Redesign of a minibinder against a fungal amidase A protein

The target is a peptide-N4-(N-acetyl-beta-glucosaminyl)asparagine amidase A protein from sordariomyceta, possibly a single domain of it. The site is mostly helical and mixes aromatic side chains with charged and polar ones, including several arginines.

Target sequence: MGTNGNNGTSSTNDLSVPQALELARESEQGAENPAVIRVLENAIETIWGKLQAEPTSYVMTREEFAVFNYFQRRFEGHELAVDARRRYWDSFQGSTESG

Starting binder, 77 residues: NLLPDEIVEEIIEILKEMIEDAEANPDEEVLDDQERTIKRAEKRASPEYRKILRKLMQAVRRLKERVRKMKRLRRRQ

Folding the sequences together gives this model.
């Protein structure tokens, strides 16, 4: 039996964020799945909290950016959201300062 | 200065995902950001990637036109 022992994580962590996004994009049933919704809603709340804490410096990871765009209408031109997207793209196209 | 091809490829992959998300429920300010990003990448991409970016630009512009038409119809109400 091939067993991958994990380091004592909570038993409630069945879906990763990428898995939840894939399910949500595949079908309406996936998008309405309560486990998928919970994972994605928790993710977007975490992202928004980080953004509010560091509104001019926080740069999303690719995974975070994918969640943020899945919920693109939720923020609907909010200044923090616009600035965060711009910072994300700027990280690809110029020198970044670590800080 | 040209961007490394792997960076352009990553930009293209992310944009494809964003355009798929936008098909269902587009937001004009997100589409504006995508258009700006594509324009910046086109200037710094090798020729074969510029062709791909131009196709993505067409998709984004079609979505922007759809959003603008919906806003005009709502305004007439």
């Amino acid at each position: 039996m091939g067993t991958n022992g994990n380091n004592g994580t909570s038993s409630t962590n069945d879906l990763s964020v990428p898995q939840a996004l894939e399910l949500a994009r595949e079908s309406e049933q996936g998008a309405e799945n309560p486990a998928v919704i919970r994972v994605l809603e928790n993710a977007i709340e975490t992202i928004w909290g980080k953004l509010q804490a560091e509104p001019t410096s926080y740069v999303m990871t690719r995974e975070e950016f994918a969640v943020f765009n899945y919920f693109q209408r939720r923020f609907e031109g909010h200044e923090l959201a616009v600035d965060a997207r711009r910072r994300y793209w700027d990280s690809f196209q110029g020198s970044t300062e670590s800080g | 200065n040209l961007l490394p091809d792997e960076i352009v490829e990553e930009i293209i992959e992310i944009l494809k995902e964003m355009i798929e998300d936008a098909e269902a429920n587009p937001d004009e300010e997100v589409l504006d950001d995508q258009e700006r990003t594509i324009k910046r990448a086109e200037k710094r991409a090798s020729p074969e990637y510029r062709k791909i970016l131009r196709k993505l630009m067409q998709a984004v512009r079609r979505l922007k036109e759809r959003v603008r038409k919906m806003k005009r119809l709502r305004r007439r109400q």

None of these binders has been made or assayed; all structures and outcomes are computed. The starting design is the first lead, and replacements are always in the binder.

Trial 1, Ile14Asp + Asp33Ile + Gln34Leu, is predicted to be strongly deleterious. In the current lead, Ile14 of helix 1 rests against target Arg62, Phe65, Tyr88, Trp89 and Phe92. On helix 2, Asp33 hydrogen bonds to target Trp89, while Gln34 has no consistent partner. The variant cannot be placed reliably. Putting a charge among aromatic rings may be costly, but its effect is not isolated.

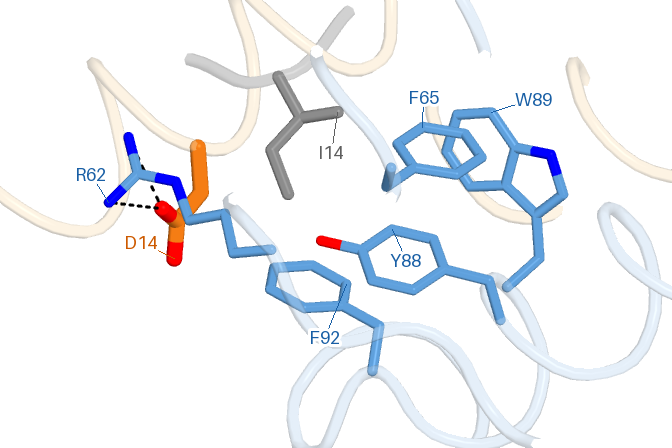
Ile14Asp among target Arg62, Phe65, Tyr88, Trp89 and Phe92, with the old side chain gray, the new one orange and target residues blue. Throughout, dashed lines are the polar contacts of just the one model drawn; the text counts only contacts that most of the models share.

Trial 2, Glu10Asp + Ala22Glu + Thr37Ile, ranks far worse. Glu10 normally forms a salt bridge with target Arg62 and touches target Phe92, Ala22 grazes target Gln72, and Thr37 lies against target Trp89. A shorter acid might reach the arginine less well, but there is no dependable complex in which to check.

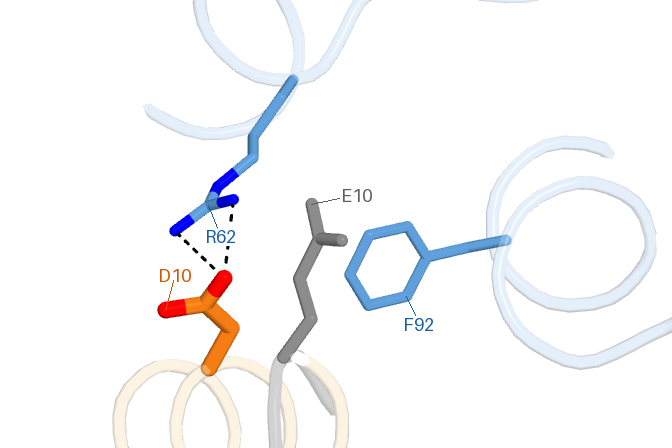
Glu10Asp beside target Arg62 and Phe92.

Trial 3, Asp21Ile + Thr37Val + Glu65Arg, is predicted to be neutral. Position 21 exchanges a salt bridge with target Arg25 for packing against target Asn69, Tyr70 and Gln72. Val37 keeps threonine's contact with target Trp89, although binder Asp33 loses its hydrogen bond to that ring. Binder position 65, on helix 3, makes no lasting contact either way. New packing may offset the lost polar bonds, and the lead is unchanged.

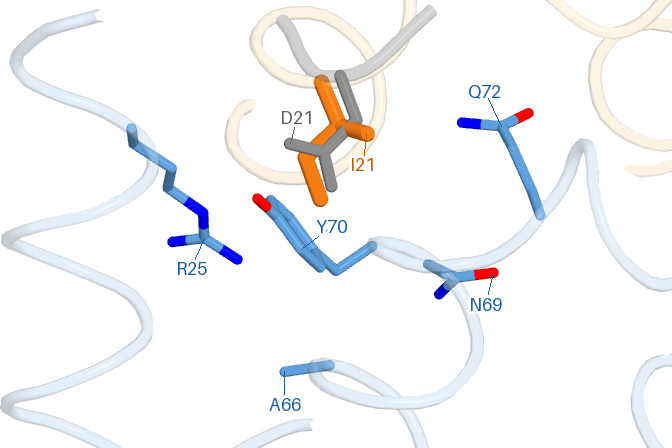
Asp21Ile with target Arg25, Asn69, Tyr70 and Gln72.

Trial 4, Ala22Asn, ranks about level with the current lead. The amide turns a marginal contact with target Gln72 into a hydrogen bond, and binder Glu13 gains a salt bridge with target Arg62. These contacts leave the flat result unexplained, and the replacement is not kept.

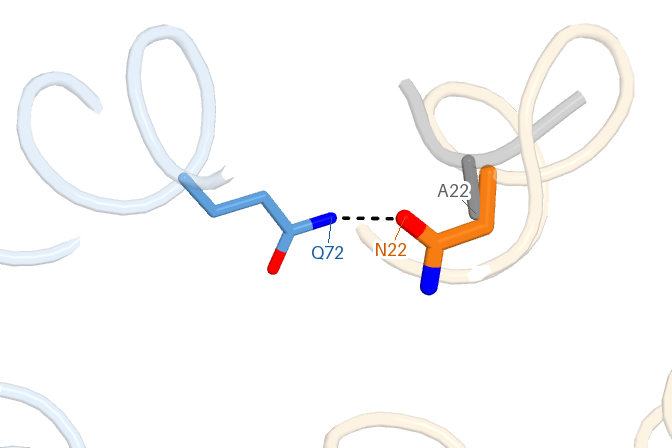
Ala22Asn beside target Gln72.

Trial 5, Met18Val + Glu29Asp + Asp33Ile, is predicted to stabilize the complex. Val18 retains methionine's packing against target Phe65 and Asn69 but no longer reaches target Trp89. Position 29 gives up a hydrogen bond to the backbone of target Gly77 and meets target Val82. Ile33 trades aspartate's hydrogen bond to target Trp89 for contact with target Val82, Arg85 and Arg86. Elsewhere, binder Gln34 takes up a hydrogen bond to target Trp89, and binder Asp21 touches target Asn69. A valine and the hydrocarbon stems of arginines plausibly suit isoleucine, though credit belongs to the set. All three replacements enter the current lead.

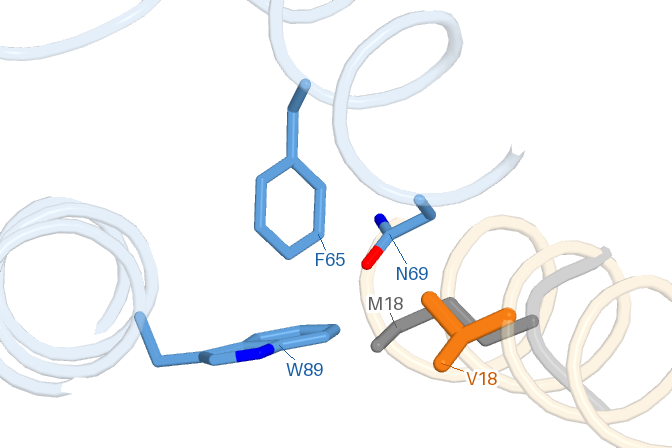
Met18Val with target Phe65, Asn69 and Trp89.

In trial 6, Ala22Asn + Asn25Asp + Gln58Arg, the predicted effect is strongly negative. Beforehand, Ala22 skims target Gln72, loop residue Asn25 leans on target Arg73, and Gln58 of helix 3 has no regular partner. The variant has no trustworthy binding mode, and the old contacts do not explain why.

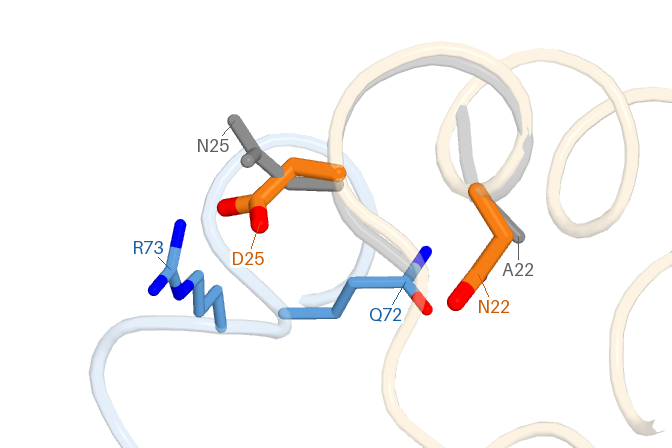
Asn25Asp + Ala22Asn overlaid on the earlier pose, near target Gln72 and Arg73.

Trial 7, Asp21Ile alone, ranks far worse. In the current lead, Asp21 pairs with target Arg25, touches target Asn69 and hydrogen bonds to the backbone of target Tyr70. Isoleucine can make neither polar bond, and the binder's placement becomes uncertain. Since trial 3 tolerates it, the cost seems to depend on the surrounding sequence.

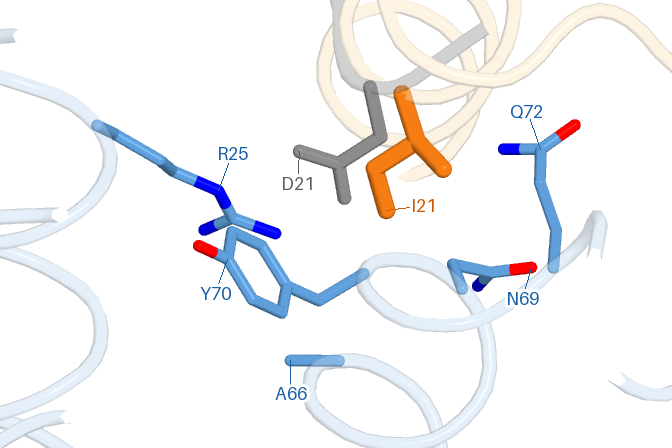
Asp21Ile overlaid on the earlier pose, with target Arg25, Asn69, Tyr70 and Gln72.

With trial 8, Leu3Gln + Ile7Leu + Ile33Phe, the modelled interface deteriorates sharply. Leu3 and Ile7 only brush target Gln93 and Phe92, respectively, whereas Ile33 sits against target Val82, Arg85 and Arg86. A rigid ring may fit that surface poorly, but no reliable complex emerges to show it.

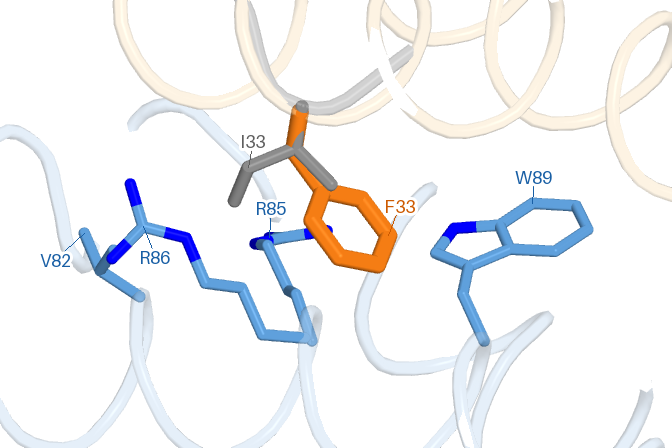
Ile33Phe overlaid on the earlier pose, with target Val82, Arg85, Arg86 and Trp89.

Trial 9, Ile14Tyr + Val18His + Ile33Tyr, is predicted to destabilize the complex severely. The three aliphatic residues cover much of the site: Ile14 and Val18 share target Phe65, and Ile33 meets target Val82. The variant finds no clear placement, perhaps because three larger, more polar rings crowd the interface.

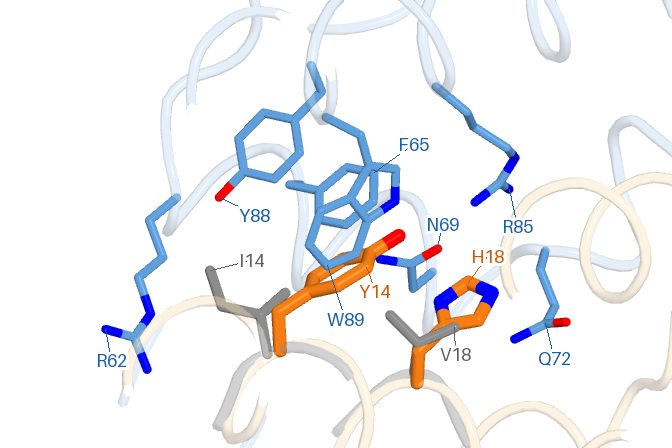
Ile14Tyr + Val18His overlaid on the earlier pose, near target Arg62, Phe65, Asn69, Tyr88 and Trp89.

Trial 10, Ala22Arg + Asn25Gly + Ile33Val, ranks much worse. With no credible complex, several causes remain possible. Arg22 adds positive charge near an arginine-rich surface, Gly25 removes the side chain resting on target Arg73, and Val33 offers less bulk to the patch around target Val82.

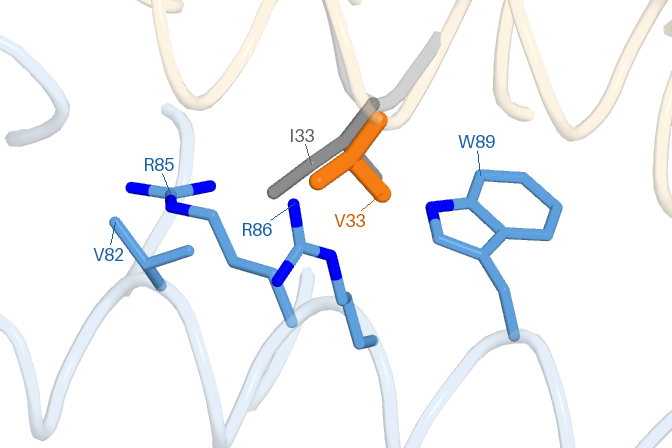
Ile33Val overlaid on the earlier pose, with target Val82, Arg85, Arg86 and Trp89.

Trial 11, Glu13Lys + Leu15Arg + Ala41Leu, is predicted to be highly deleterious. In the current lead, Glu13 pairs with target Arg62, Leu15 lies against target Trp89, and Ala41 just reaches target Gln93. Reversing one charge and adding another at a hydrophobic contact could explain why the variant has no well-defined position.

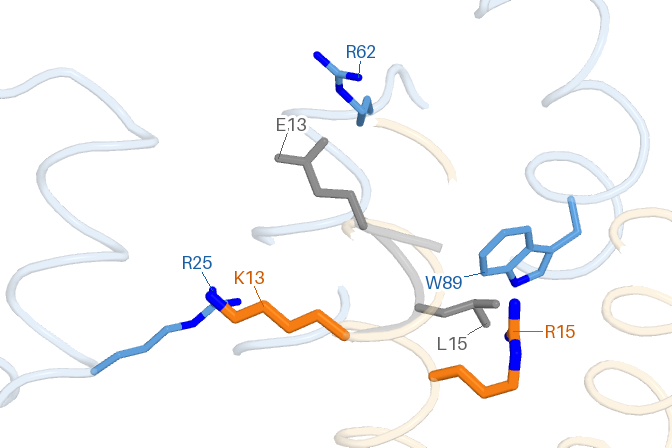
Leu15Arg + Glu13Lys with target Arg25, Arg62 and Trp89.

For trial 12, Ile11Trp + Asn25Tyr + Ile33Trp, the predicted effect is large and negative. Big rings replace Ile11, which meets target Trp89 and Phe92, and the residues resting on target Arg73 and Val82. Crowding is plausible, though the new contacts cannot be assigned.

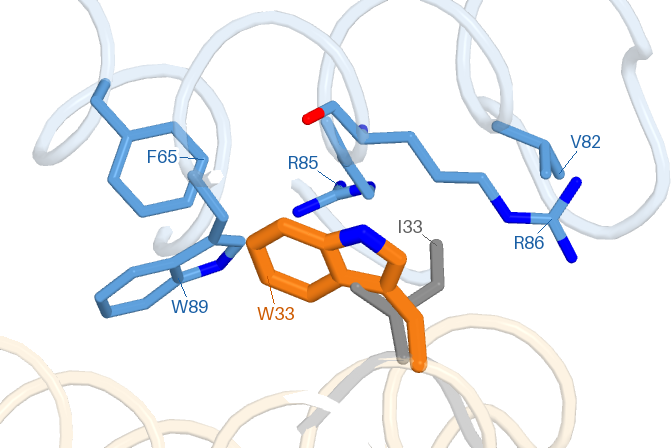
Ile33Trp overlaid on the earlier pose, with target Phe65, Val82, Arg85, Arg86 and Trp89.

Trial 13, Ile14Glu + Arg40Gln + Arg44Gln, ranks far below the current lead. It puts a long acid in place of isoleucine among the target's aromatics and removes the salt bridge from binder Arg40 to target Asp90. Binder Arg44 has only a glancing contact with target Gln93 to lose. The resulting arrangement is too uncertain to separate these effects.

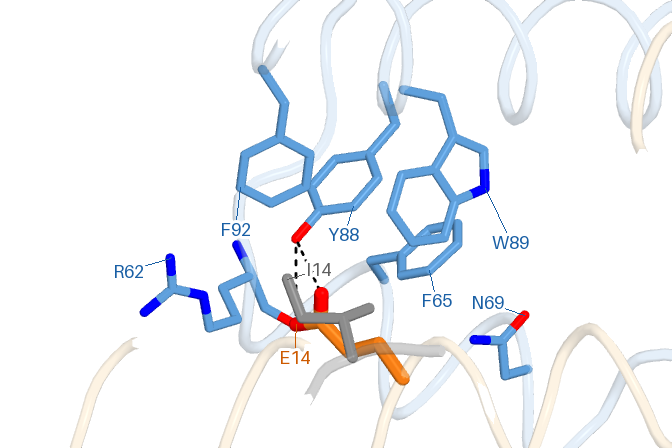
Ile14Glu among target Arg62, Phe65, Tyr88, Trp89 and Phe92.

Trial 14, Glu10Ile, is predicted to destabilize the complex greatly. Isoleucine might preserve glutamate's packing against target Phe92, but it cannot form the salt bridge with target Arg62. This single replacement leaves no convincing binding mode, suggesting that the current lead depends on that charge pair.

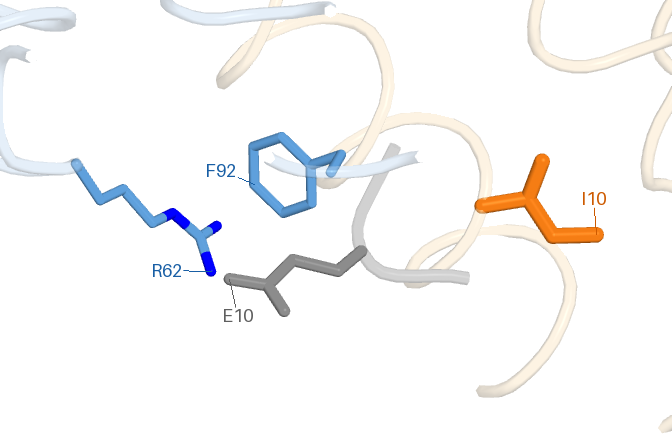
Glu10Ile overlaid on the earlier pose, beside target Arg62 and Phe92.

In trial 15, Ile14Asp + Asn25Asp + Gln34Leu, the modelled interface improves. Asp14 gives up isoleucine's packing against target Phe65 and Phe92, but forms a salt bridge with target Arg62 and a hydrogen bond with target Tyr88 while still touching target Trp89. Asp25 adds a salt bridge to the existing contact with target Arg73. Leu34 keeps glutamine's packing against target Trp89 without its hydrogen bond, and binder Val18 now reaches that ring too. Binder Glu10 loses its salt bridge and its contact with target Phe92. The variant becomes the current lead.

This design contains every replacement from trial 1, differing from that variant only by Val18, Asp25 and Asp29. Aspartate at binder position 14 apparently works when its surroundings let it reach polar partners.

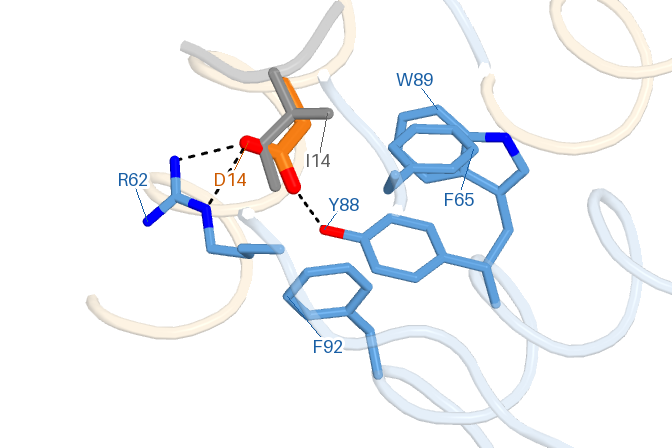
Ile14Asp with target Arg62, Phe65, Tyr88, Trp89 and Phe92.

Trial 16, Ala22Asn, is predicted to be strongly beneficial. As in trial 4, a faint contact with target Gln72 becomes a hydrogen bond. Binder Ile33 also gains contact with target Trp89. Lost are the salt bridge from binder Glu17 to target Arg25 and the packing of binder Val18 and Asp27 against target Asn69 and Glu76, respectively. The same hydrogen bond brings no gain in the starting design, so the benefit probably depends on the intervening replacements. Asn22 is kept.

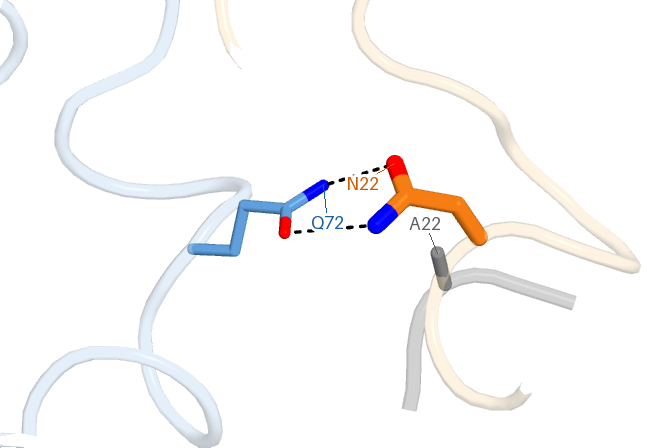
Ala22Asn next to target Gln72.

The best design overall is that of trial 16, which ranks far better than the start and carries Ile14Asp + Met18Val + Ala22Asn + Asn25Asp + Glu29Asp + Asp33Ile + Gln34Leu.

Final sequence: NLLPDEIVEEIIEDLKEVIEDNEADPDEDVLDILERTIKRAEKRASPEYRKILRKLMQAVRRLKERVRKMKRLRRRQ

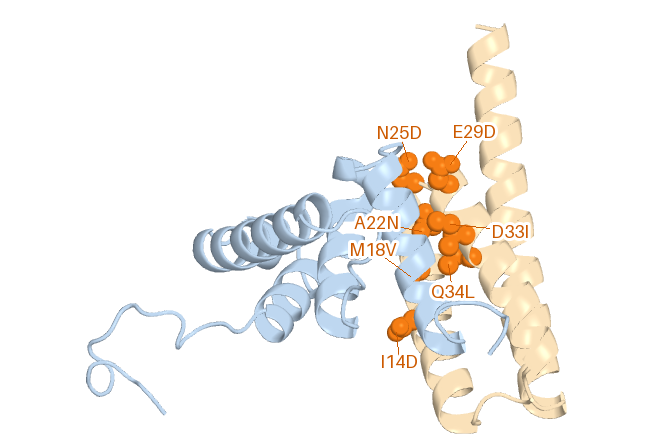
The final complex, with the target pale blue, the binder pale orange and side chains that differ from the start as orange spheres.

The predictions favor a binder that surrounds target Trp89 with modestly sized, mostly aliphatic side chains, here Leu15, Val18, Ile33, Leu34 and Thr37, while binder Ile7 and Ile11 cover target Phe92. Around this core they favor matched polar groups: binder acids at 13 and 14 for target Arg62, at 21 for target Arg25 and at 25 for target Arg73, asparagine at 22 for target Gln72, and arginines at 36 and 40 for target Asp90.

They disfavor exchanging salt-bridging acids for isoleucine, as the single replacements at binder positions 10 and 21 show. Aromatic rings at binder positions 11, 14, 18, 25 and 33 and positive charges at 13, 15 and 22 also look worth avoiding, though that evidence comes only from combinations. Asp14 and Asn22 are favored only in a suitable background, so a replacement that ranks poorly or neutrally can merit another trial once its neighbours change.